Student: The target is a GRAM domain-containing protein from Bacillaceae.

Target sequence: MSLKERAIKEFKEKIDSDEEIRESILTYYEYESGFSGLVGVPNGNSVPIRGVLAYTEKSLLFYGEVFSKLPIVLHIPFNKIREIKTGKQILTIFKSTLTMVVVHNDQEIFSTRGNKEDFSRLKSFFENVNEEVFLAK

Starting minibinder: NPELDYKKEILDDKKYLLMDMKAYLASLYSKRANSKSKKEVKDLEKIIAALEKERDEVEAELEAYQAEVEAFEAEVNQ

Backbone model:
């Protein structure tokens, strides 16, 4: 079973039976663990988790797996989203990249690890989410 | 060929997983080399050993699946 298939299965369990996934993409989620069950994540560091980001008419969803072992699932209703913005991630002292940041009770950070074509798709995805969020309000 | 395309999608999932594990291990090696704490080094060595074992398992699975995909592709191209 592919990562996309596992993600869709998880999303179907989280959403209403008449709710429809409008778009999905592959991205990295910046998983921050201060005390998680993930072996080898030092305090104050994040692990970029490859996964599937999707939206419906009323929520944002993410499914990823930390090294194929620990599922990470986000389900954020549009009415809890305060802001969607571009952020910056420093890859090295001489190199940085753009991210997309979803602000609700916490901040959720999505990245493409410096791939510009992938970031263009991620940005376009979130432009569509912004449109749905405004319509849902 | 839809079945070949599907097998290649699963193969790509495994390739990204291995790549991500290798990158994370590289960051842990750097943290170990720069650490000034004997406790941190000991903790990192345990974490690294566990992740190296998992990385080797994933690499073996990838190699086996790669061979399966190649055999299937050769069969469908006859």
């Amino acid at each position: 079973m592919s990562l996309k298939e596992r993600a869709i299965k998880e999303f179907k369990e989280k959403i209403d039976s008449d709710e429809e996934i409008r778009e999905s993409i592959l991205t990295y989620y910046e998983y921050e663990s201060g005390f998680s069950g993930l072996v080898g994540v030092p305090n104050g560091n994040s692990v970029p988790i490859r996964g599937v980001l999707a939206y419906t008419e009323k929520s944002l969803l993410f499914y990823g797996e930390v090294f194929s072992k620990l599922p990470i699932v986000l389900h954020i209703p549009f009415n809890k989203i305060r802001e969607i913005k571009t952020g910056k991630q420093i890859l090295t002292i001489f190199k940085s990249t753009l991210t997309m940041v979803v602000v609700h009770n916490d901040q959720e950070i999505f990245s493409t690890r410096g791939n510009k074509e992938d970031f263009s798709r991620l940005k376009s995805f979130f432009e569509n989410v912004n449109e749905e969020v405004f319509l849902a309000k | 060929n839809p079945e070949l395309d599907y097998k290649k999608e699963i193969l790509d999932d495994k390739k990204y997983l291995l790549m991500d594990m290798k990158a994370y291990l590289a960051s842990l090696y750097s943290k170990r080399a720069n650490s000034k704490s004997k406790k941190e080094v000991k903790d990192l060595e345990k974490i690294i050993a566990a992740l190296e074992k998992e990385r080797d398992e994933v690499e073996a699975e990838l190699e086996a699946y790669q061979a399966e995909v190649e055999a299937f592709e050769a069969e469908v191209n006859q």

Every structure and effect on binding here is a model's prediction, not a measurement.

Does the binder replacement Asp20Arg give a stronger binder, a weaker one, or no change?

Tutor: A much weaker one is predicted. Asp20, on the binder's first helix, lies against target Tyr28 and hydrogen-bonds to it. With arginine, the model cannot place the binder reliably. A long, positive side chain probably fits poorly here, near target Arg50 and Arg113.

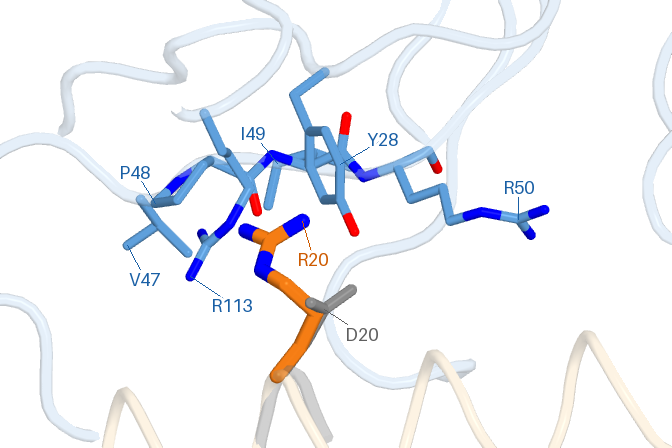
Asp20Arg laid onto the earlier pose near target Tyr28, Arg50 and Arg113, with the old side chain gray, the new one orange and target residues blue. Here and below, any dashes link polar atoms that lie close in one sampled model; only those that persist from model to model count as bonds in the text.

Student: Is binding preserved in the Glu54His variant?

Tutor: Preserved and improved, in the prediction. Glu54, on the second helix, only rests against target Lys69. Histidine keeps that contact, meets target Phe67, and hydrogen-bonds to the Phe67 backbone and to Ser68. Its polar ring seems to suit a loop offering both an aromatic surface and hydrogen-bond partners. This becomes the best design so far.

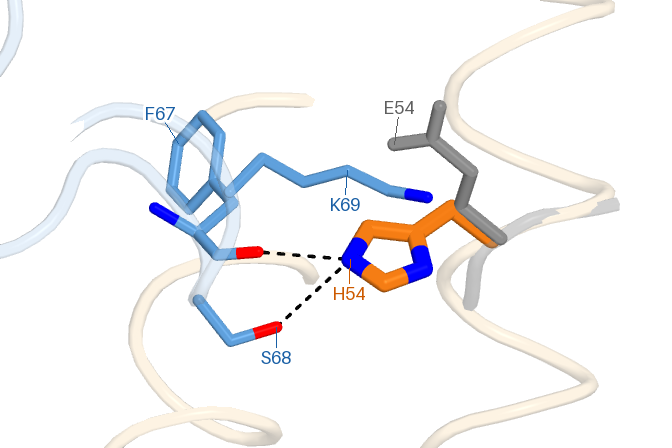
Glu54His beside target Phe67, Ser68 and Lys69.

Student: Does adding Asp13Leu/Tyr24Leu damage binding?

Tutor: It does; predicted binding suffers badly. On the first helix, Asp13 hydrogen-bonds to the backbone of target Leu3 and forms a salt bridge with Arg50, while binder Tyr24 sits against target Val47 and Phe67. Leucine supplies neither a charge nor a ring, and no dependable complex emerges. Either replacement could be responsible.

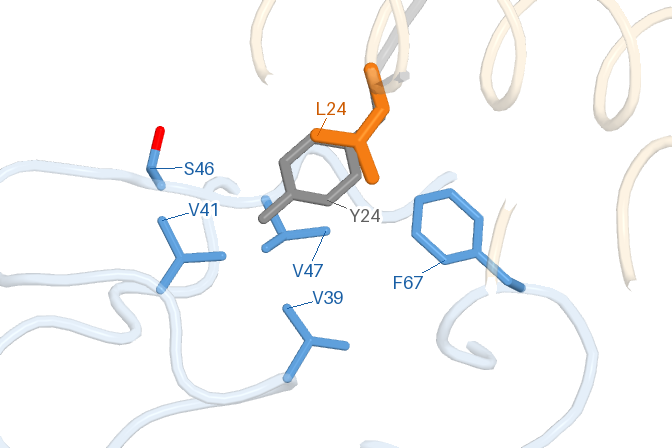
Tyr24Leu laid onto the earlier pose, near target Val41, Val47 and Phe67.

Student: How would you sort Glu9Thr: stronger, weaker or unchanged?

Tutor: Predicted binding is about unchanged. Glu9, on the first helix, leans on target Ser2, which the shorter threonine only grazes. Binder Lys31 also loses a hydrogen bond to target Asn45. Neither contact appears to contribute much, and Glu9 stays.

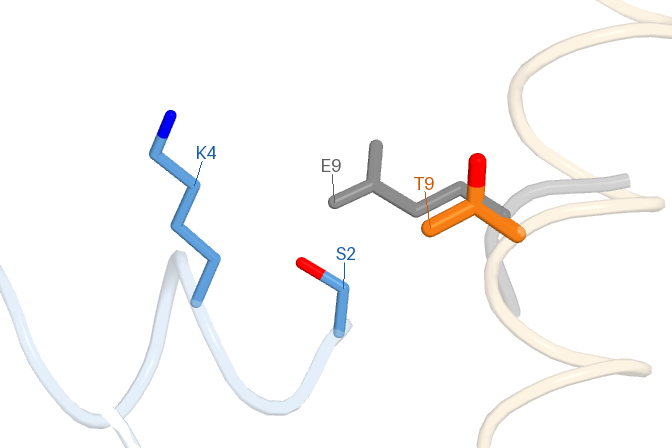
Glu9Thr beside target Ser2 and Lys4.

Student: Does binding hold up with Lys31Thr?

Tutor: Yes, it is essentially preserved in the model. Lys31, on the first helix, lies along target Asn45 and hydrogen-bonds to it. Threonine keeps just the hydrogen bond, suggesting that lysine's length and charge are dispensable. With no gain, Lys31 remains.

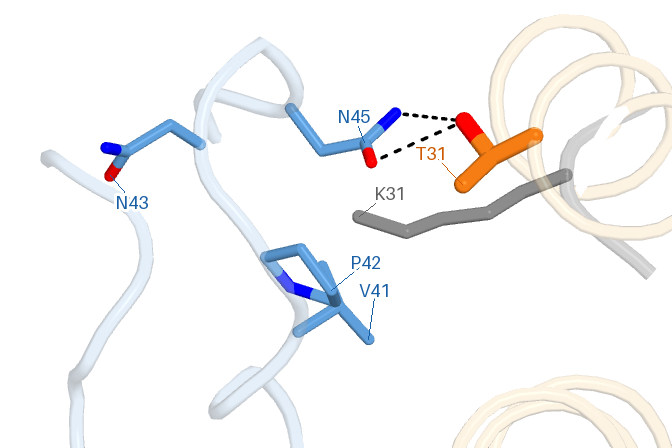
Lys31Thr near target Pro42, Asn43 and Asn45.

Student: Assess whether Ile47Val damages binding.

Tutor: It doesn't; computed binding is stable. Both side chains reach from the second helix to Gly40 in a target loop, so isoleucine's extra carbon apparently adds little. The replacement is not carried forward.

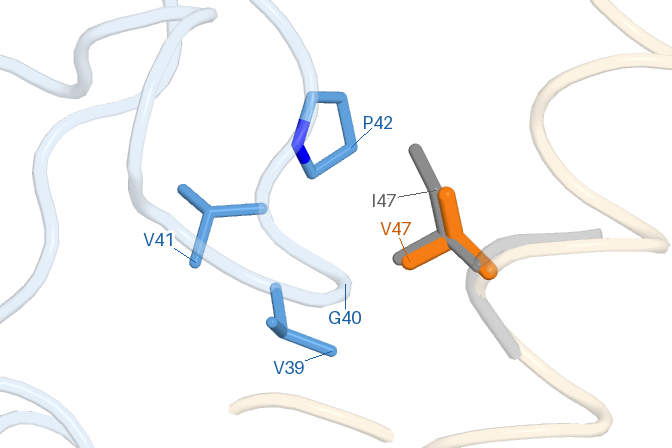
Ile47Val facing target Val39, Gly40, Val41 and Pro42.

Student: Is Ser27Tyr/Ile47Ala stronger, weaker or no different?

Tutor: Stronger, by prediction. Ser27, on the first helix, has no steady partner, whereas tyrosine reaches target Asn45 with a hydrogen bond. Binder Ala47 still touches target Gly40 and adds Pro42, and binder Tyr24 gains a hydrogen bond to the backbone of target Ser46. A longer side chain in one place and a shorter one in the other may seat the helices better, though neither can take the credit alone. Both join His54 in the best design so far.

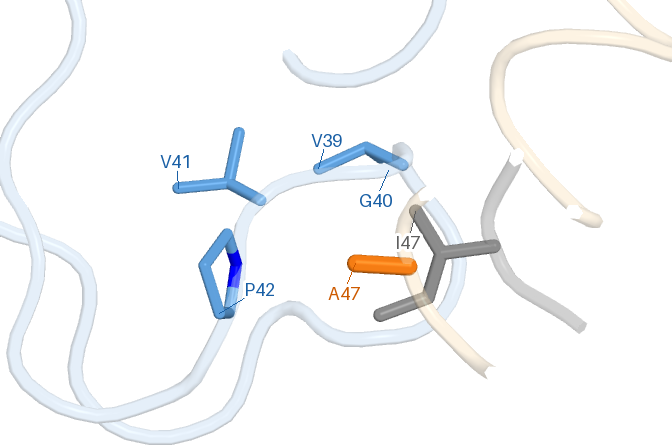
Ile47Ala facing target Gly40, Val41 and Pro42.

Student: Is binding preserved with Glu9Arg/Asp20Tyr?

Tutor: No, it is predicted to fall sharply. Glu9 touches target Ser2 and Asp20 hydrogen-bonds to target Tyr28, but the variant has no trustworthy placement. Since position 9 tolerates threonine and position 20 rejects arginine, losing Asp20 is the likelier cause, although this pair cannot prove it.

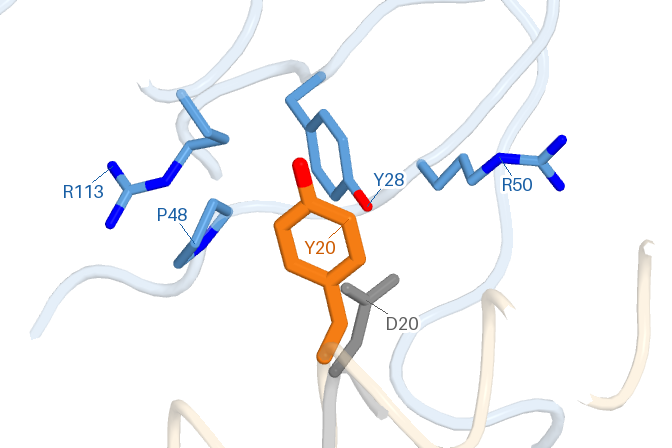
Asp20Tyr laid onto the earlier pose, near target Tyr28, Arg50 and Arg113.

Student: Does Asp13Pro/Leu17Met harm binding?

Tutor: It does; modelled binding suffers greatly. Asp13 engages target Leu3 and Arg50, and Leu17, a helical turn along the binder, contacts target Phe67 and Ser68. After the replacements, the binder's position is uncertain. Proline removes the acid and may distort the helix, but methionine's share is unknown.

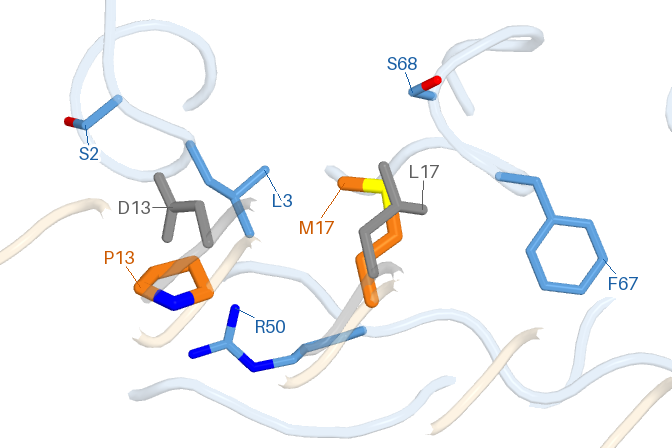
Asp13Pro/Leu17Met laid onto the earlier pose, near target Leu3, Arg50, Phe67 and Ser68.

Student: Where does Tyr6Ala/Asp13Glu belong: stronger, weaker or no change?

Tutor: No real change is expected. Tyr6, early in the first helix, touches and hydrogen-bonds to target Glu5, while alanine makes no lasting contact. Glu13 keeps the hydrogen bond to the target's Leu3 backbone and lies against Ser2 and Leu3, but lacks the Arg50 salt bridge. So the tyrosine and that bridge look dispensable in this combination, perhaps because an acid still holds the backbone. Neither replacement is kept.

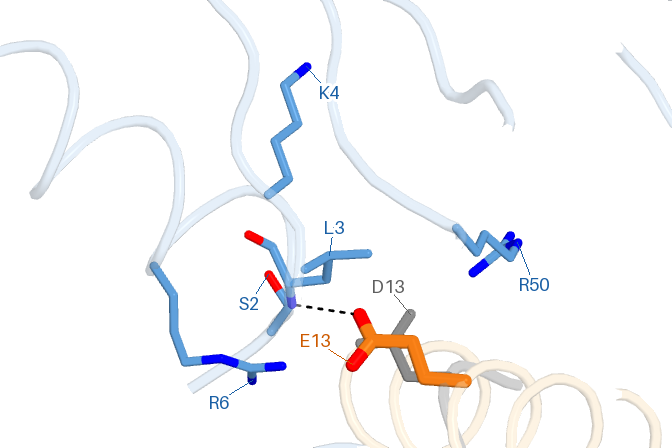
Asp13Glu near target Ser2, Leu3 and Arg50.

Student: Is binding maintained in the Asp13Trp variant?

Tutor: No, the prediction is far weaker. The binder adopts a different pose. In place of aspartate's contacts with target Leu3 and Arg50, tryptophan hydrogen-bonds to target Tyr29 and nestles among Tyr29, Phe62, Ile72, Val73 and Leu74. The original polar site probably cannot accommodate the bulky ring, and a new hydrophobic patch need not mean a better design.

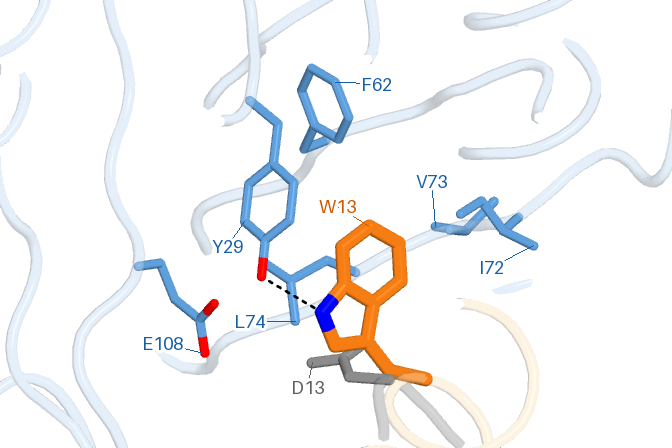
Asp13Trp with the old binder laid onto the variant's pose, near target Tyr29, Phe62, Ile72 and Leu74.

Student: Assess whether Asp20Leu damages binding.

Tutor: It does, severely, according to the model, which finds no convincing arrangement. Leucine branches much as aspartate does, but its side chain cannot hydrogen-bond to target Tyr28. That suggests this position needs polarity or charge as well as shape.

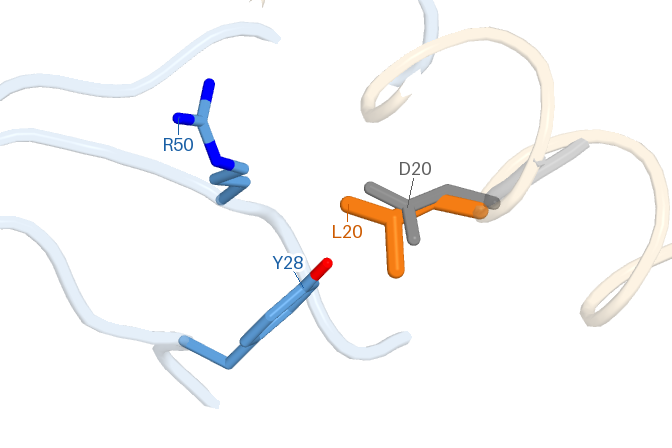
Asp20Leu laid onto the earlier pose, beside target Tyr28 and Arg50.

Student: And Asp20Phe: stronger, weaker or the same?

Tutor: Much weaker, as computed. A phenyl ring could in principle stack with target Tyr28, but it gives up aspartate's hydrogen bond, and no reliable complex results. Arginine, tyrosine, leucine and phenylalanine are all larger than aspartate and all lack its negative charge, so both properties may matter.

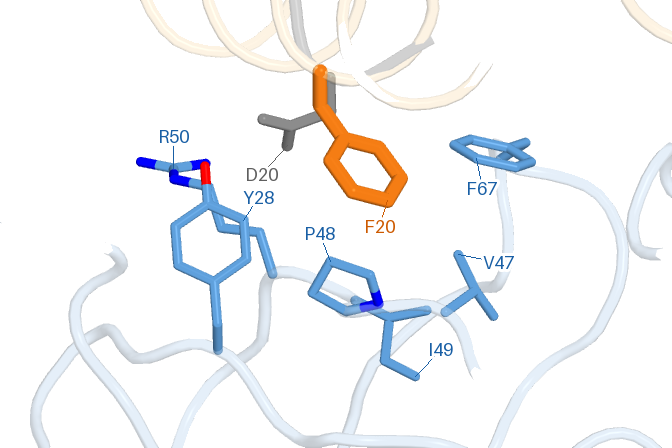
Asp20Phe laid onto the earlier pose, near target Tyr28, Arg50 and Phe67.

Student: Is binding preserved with Met21Ala/His54Tyr?

Tutor: No, predicted binding is greatly reduced. Met21, on the first helix, presses against target Phe67, and alanine loses that contact. Tyr54 retains histidine's interactions with target Phe67 and Ser68 but not Lys69. Elsewhere, binder Leu17 leaves target Phe67 and Ser68, and binder Leu28 leaves target Pro42. The hydrophobic fit around Phe67 seems to loosen, though the two effects cannot be separated.

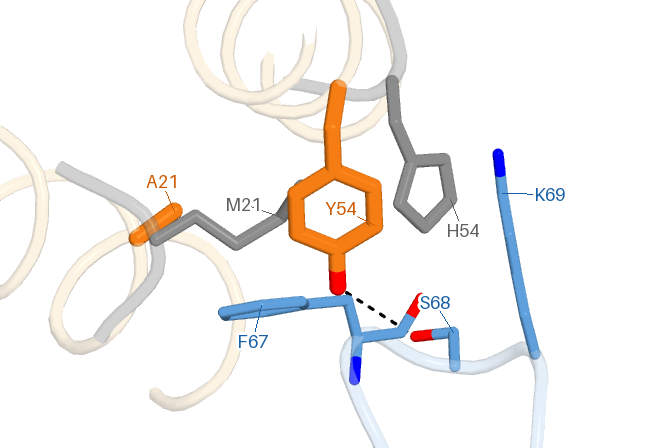
Met21Ala/His54Tyr around target Phe67, Ser68 and Lys69.

Student: Does Tyr24Phe/His54Glu hurt binding?

Tutor: It does; a large loss is predicted. Without the hydroxyl, Phe24 loses the hydrogen bond to the target's Ser46 backbone. It still touches target Val47 and Phe67, but no longer Val41, Pro42 or Pro48. Glu54 trades histidine's hold on target Phe67 and Ser68 for a salt bridge with Lys69. Binder Leu28 and Ala47 also part from target Pro42, although binder Tyr27 settles against target Asn45. The earlier comparison at position 54 suggests glutamate explains some of the loss, leaving the hydroxyl's own worth uncertain.

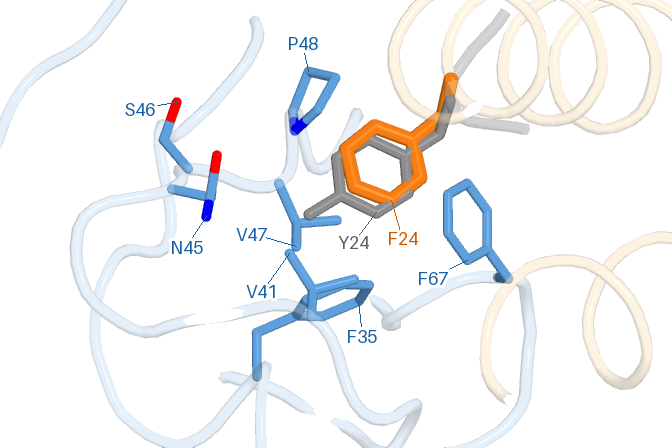
Tyr24Phe among target Val41, Ser46, Val47 and Phe67.

Student: Sort Ala23Asp: stronger, weaker or no change?

Tutor: A stronger binder is predicted. Ala23, on the first helix, has no consistent target contact, while aspartate forms a salt bridge with Arg113 in a target loop. Binder Asp20 now pairs with that arginine too, and binder Met19 rests against it. Acids a helical turn apart plausibly hold the positive side chain between them. Asp23 enters the best design so far.

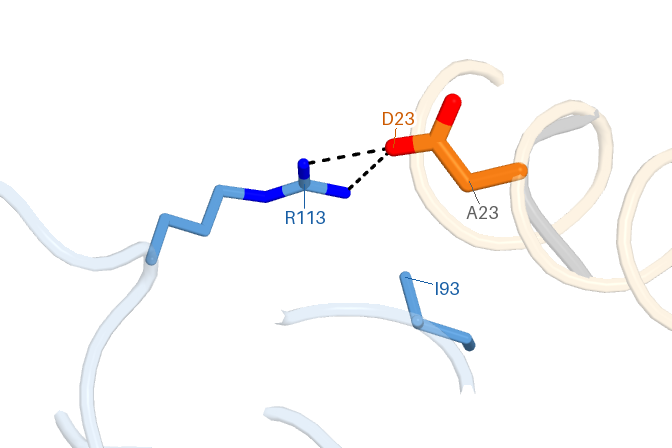
Ala23Asp beside target Ile93 and Arg113.

Student: Is binding preserved in the Asp13Arg/Leu44Asn variant?

Tutor: No, it drops steeply in the prediction. Asp13 engages target Leu3 and Arg50, and Leu44, on the binder's second helix, touches target Pro42. The variant cannot be placed with any certainty. Arginine may repel Arg50, and polar asparagine may suit the proline ring less well, but neither effect is isolated.

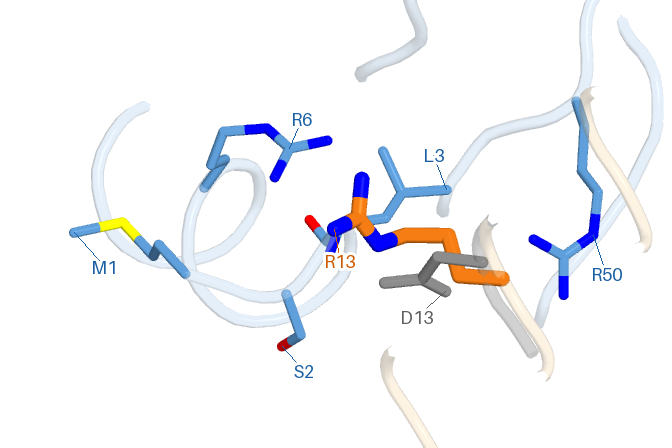
Asp13Arg laid onto the earlier pose, near target Leu3, Arg6 and Arg50.

Student: Which design ranks highest overall?

Tutor: The one carrying Ala23Asp/Ser27Tyr/Ile47Ala/Glu54His. It is predicted to bind far better than the start, with a confidently modelled interface.

Final sequence: NPELDYKKEILDDKKYLLMDMKDYLAYLYSKRANSKSKKEVKDLEKAIAALEKHRDEVEAELEAYQAEVEAFEAEVNQ

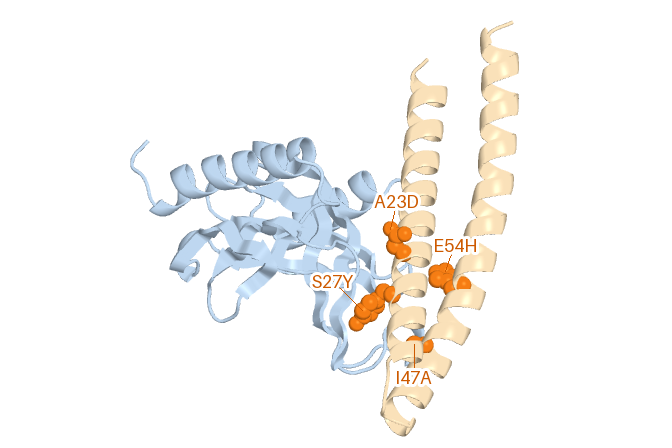
The whole final complex, with the target pale blue, the binder pale orange and the side chains of Ala23Asp/Ser27Tyr/Ile47Ala/Glu54His as orange spheres.

Student: What does this target want from a binder?

Tutor: The predictions favor acids along the first helix. Binder Asp20 meets target Tyr28 and, together with Asp23, pairs with target Arg113. Binder position 13 favors an acid that hydrogen-bonds to the target's Leu3 backbone: aspartate, or glutamate as seen alongside Tyr6Ala.

They also favor surrounding target Phe67 with the binder's hydrophobic Leu17, Met21, Tyr24 and Leu51, while His54 hydrogen-bonds to that loop and Tyr24 to the target's Ser46 backbone. Of these, only His54 is supported by a single replacement. Along the target stretch from Gly40 to Asn45, the preferred binder combination is a long Tyr27 with a small Ala47. Binder positions 6, 9 and 31 appear more forgiving.

The predictions argue against bulky, hydrophobic or positive side chains at position 20, and against tryptophan at 13. With less certainty, because the replacements come in pairs, they also disfavor leucine, proline or arginine at 13, trimming Met21 or Tyr24, and making Leu44 polar.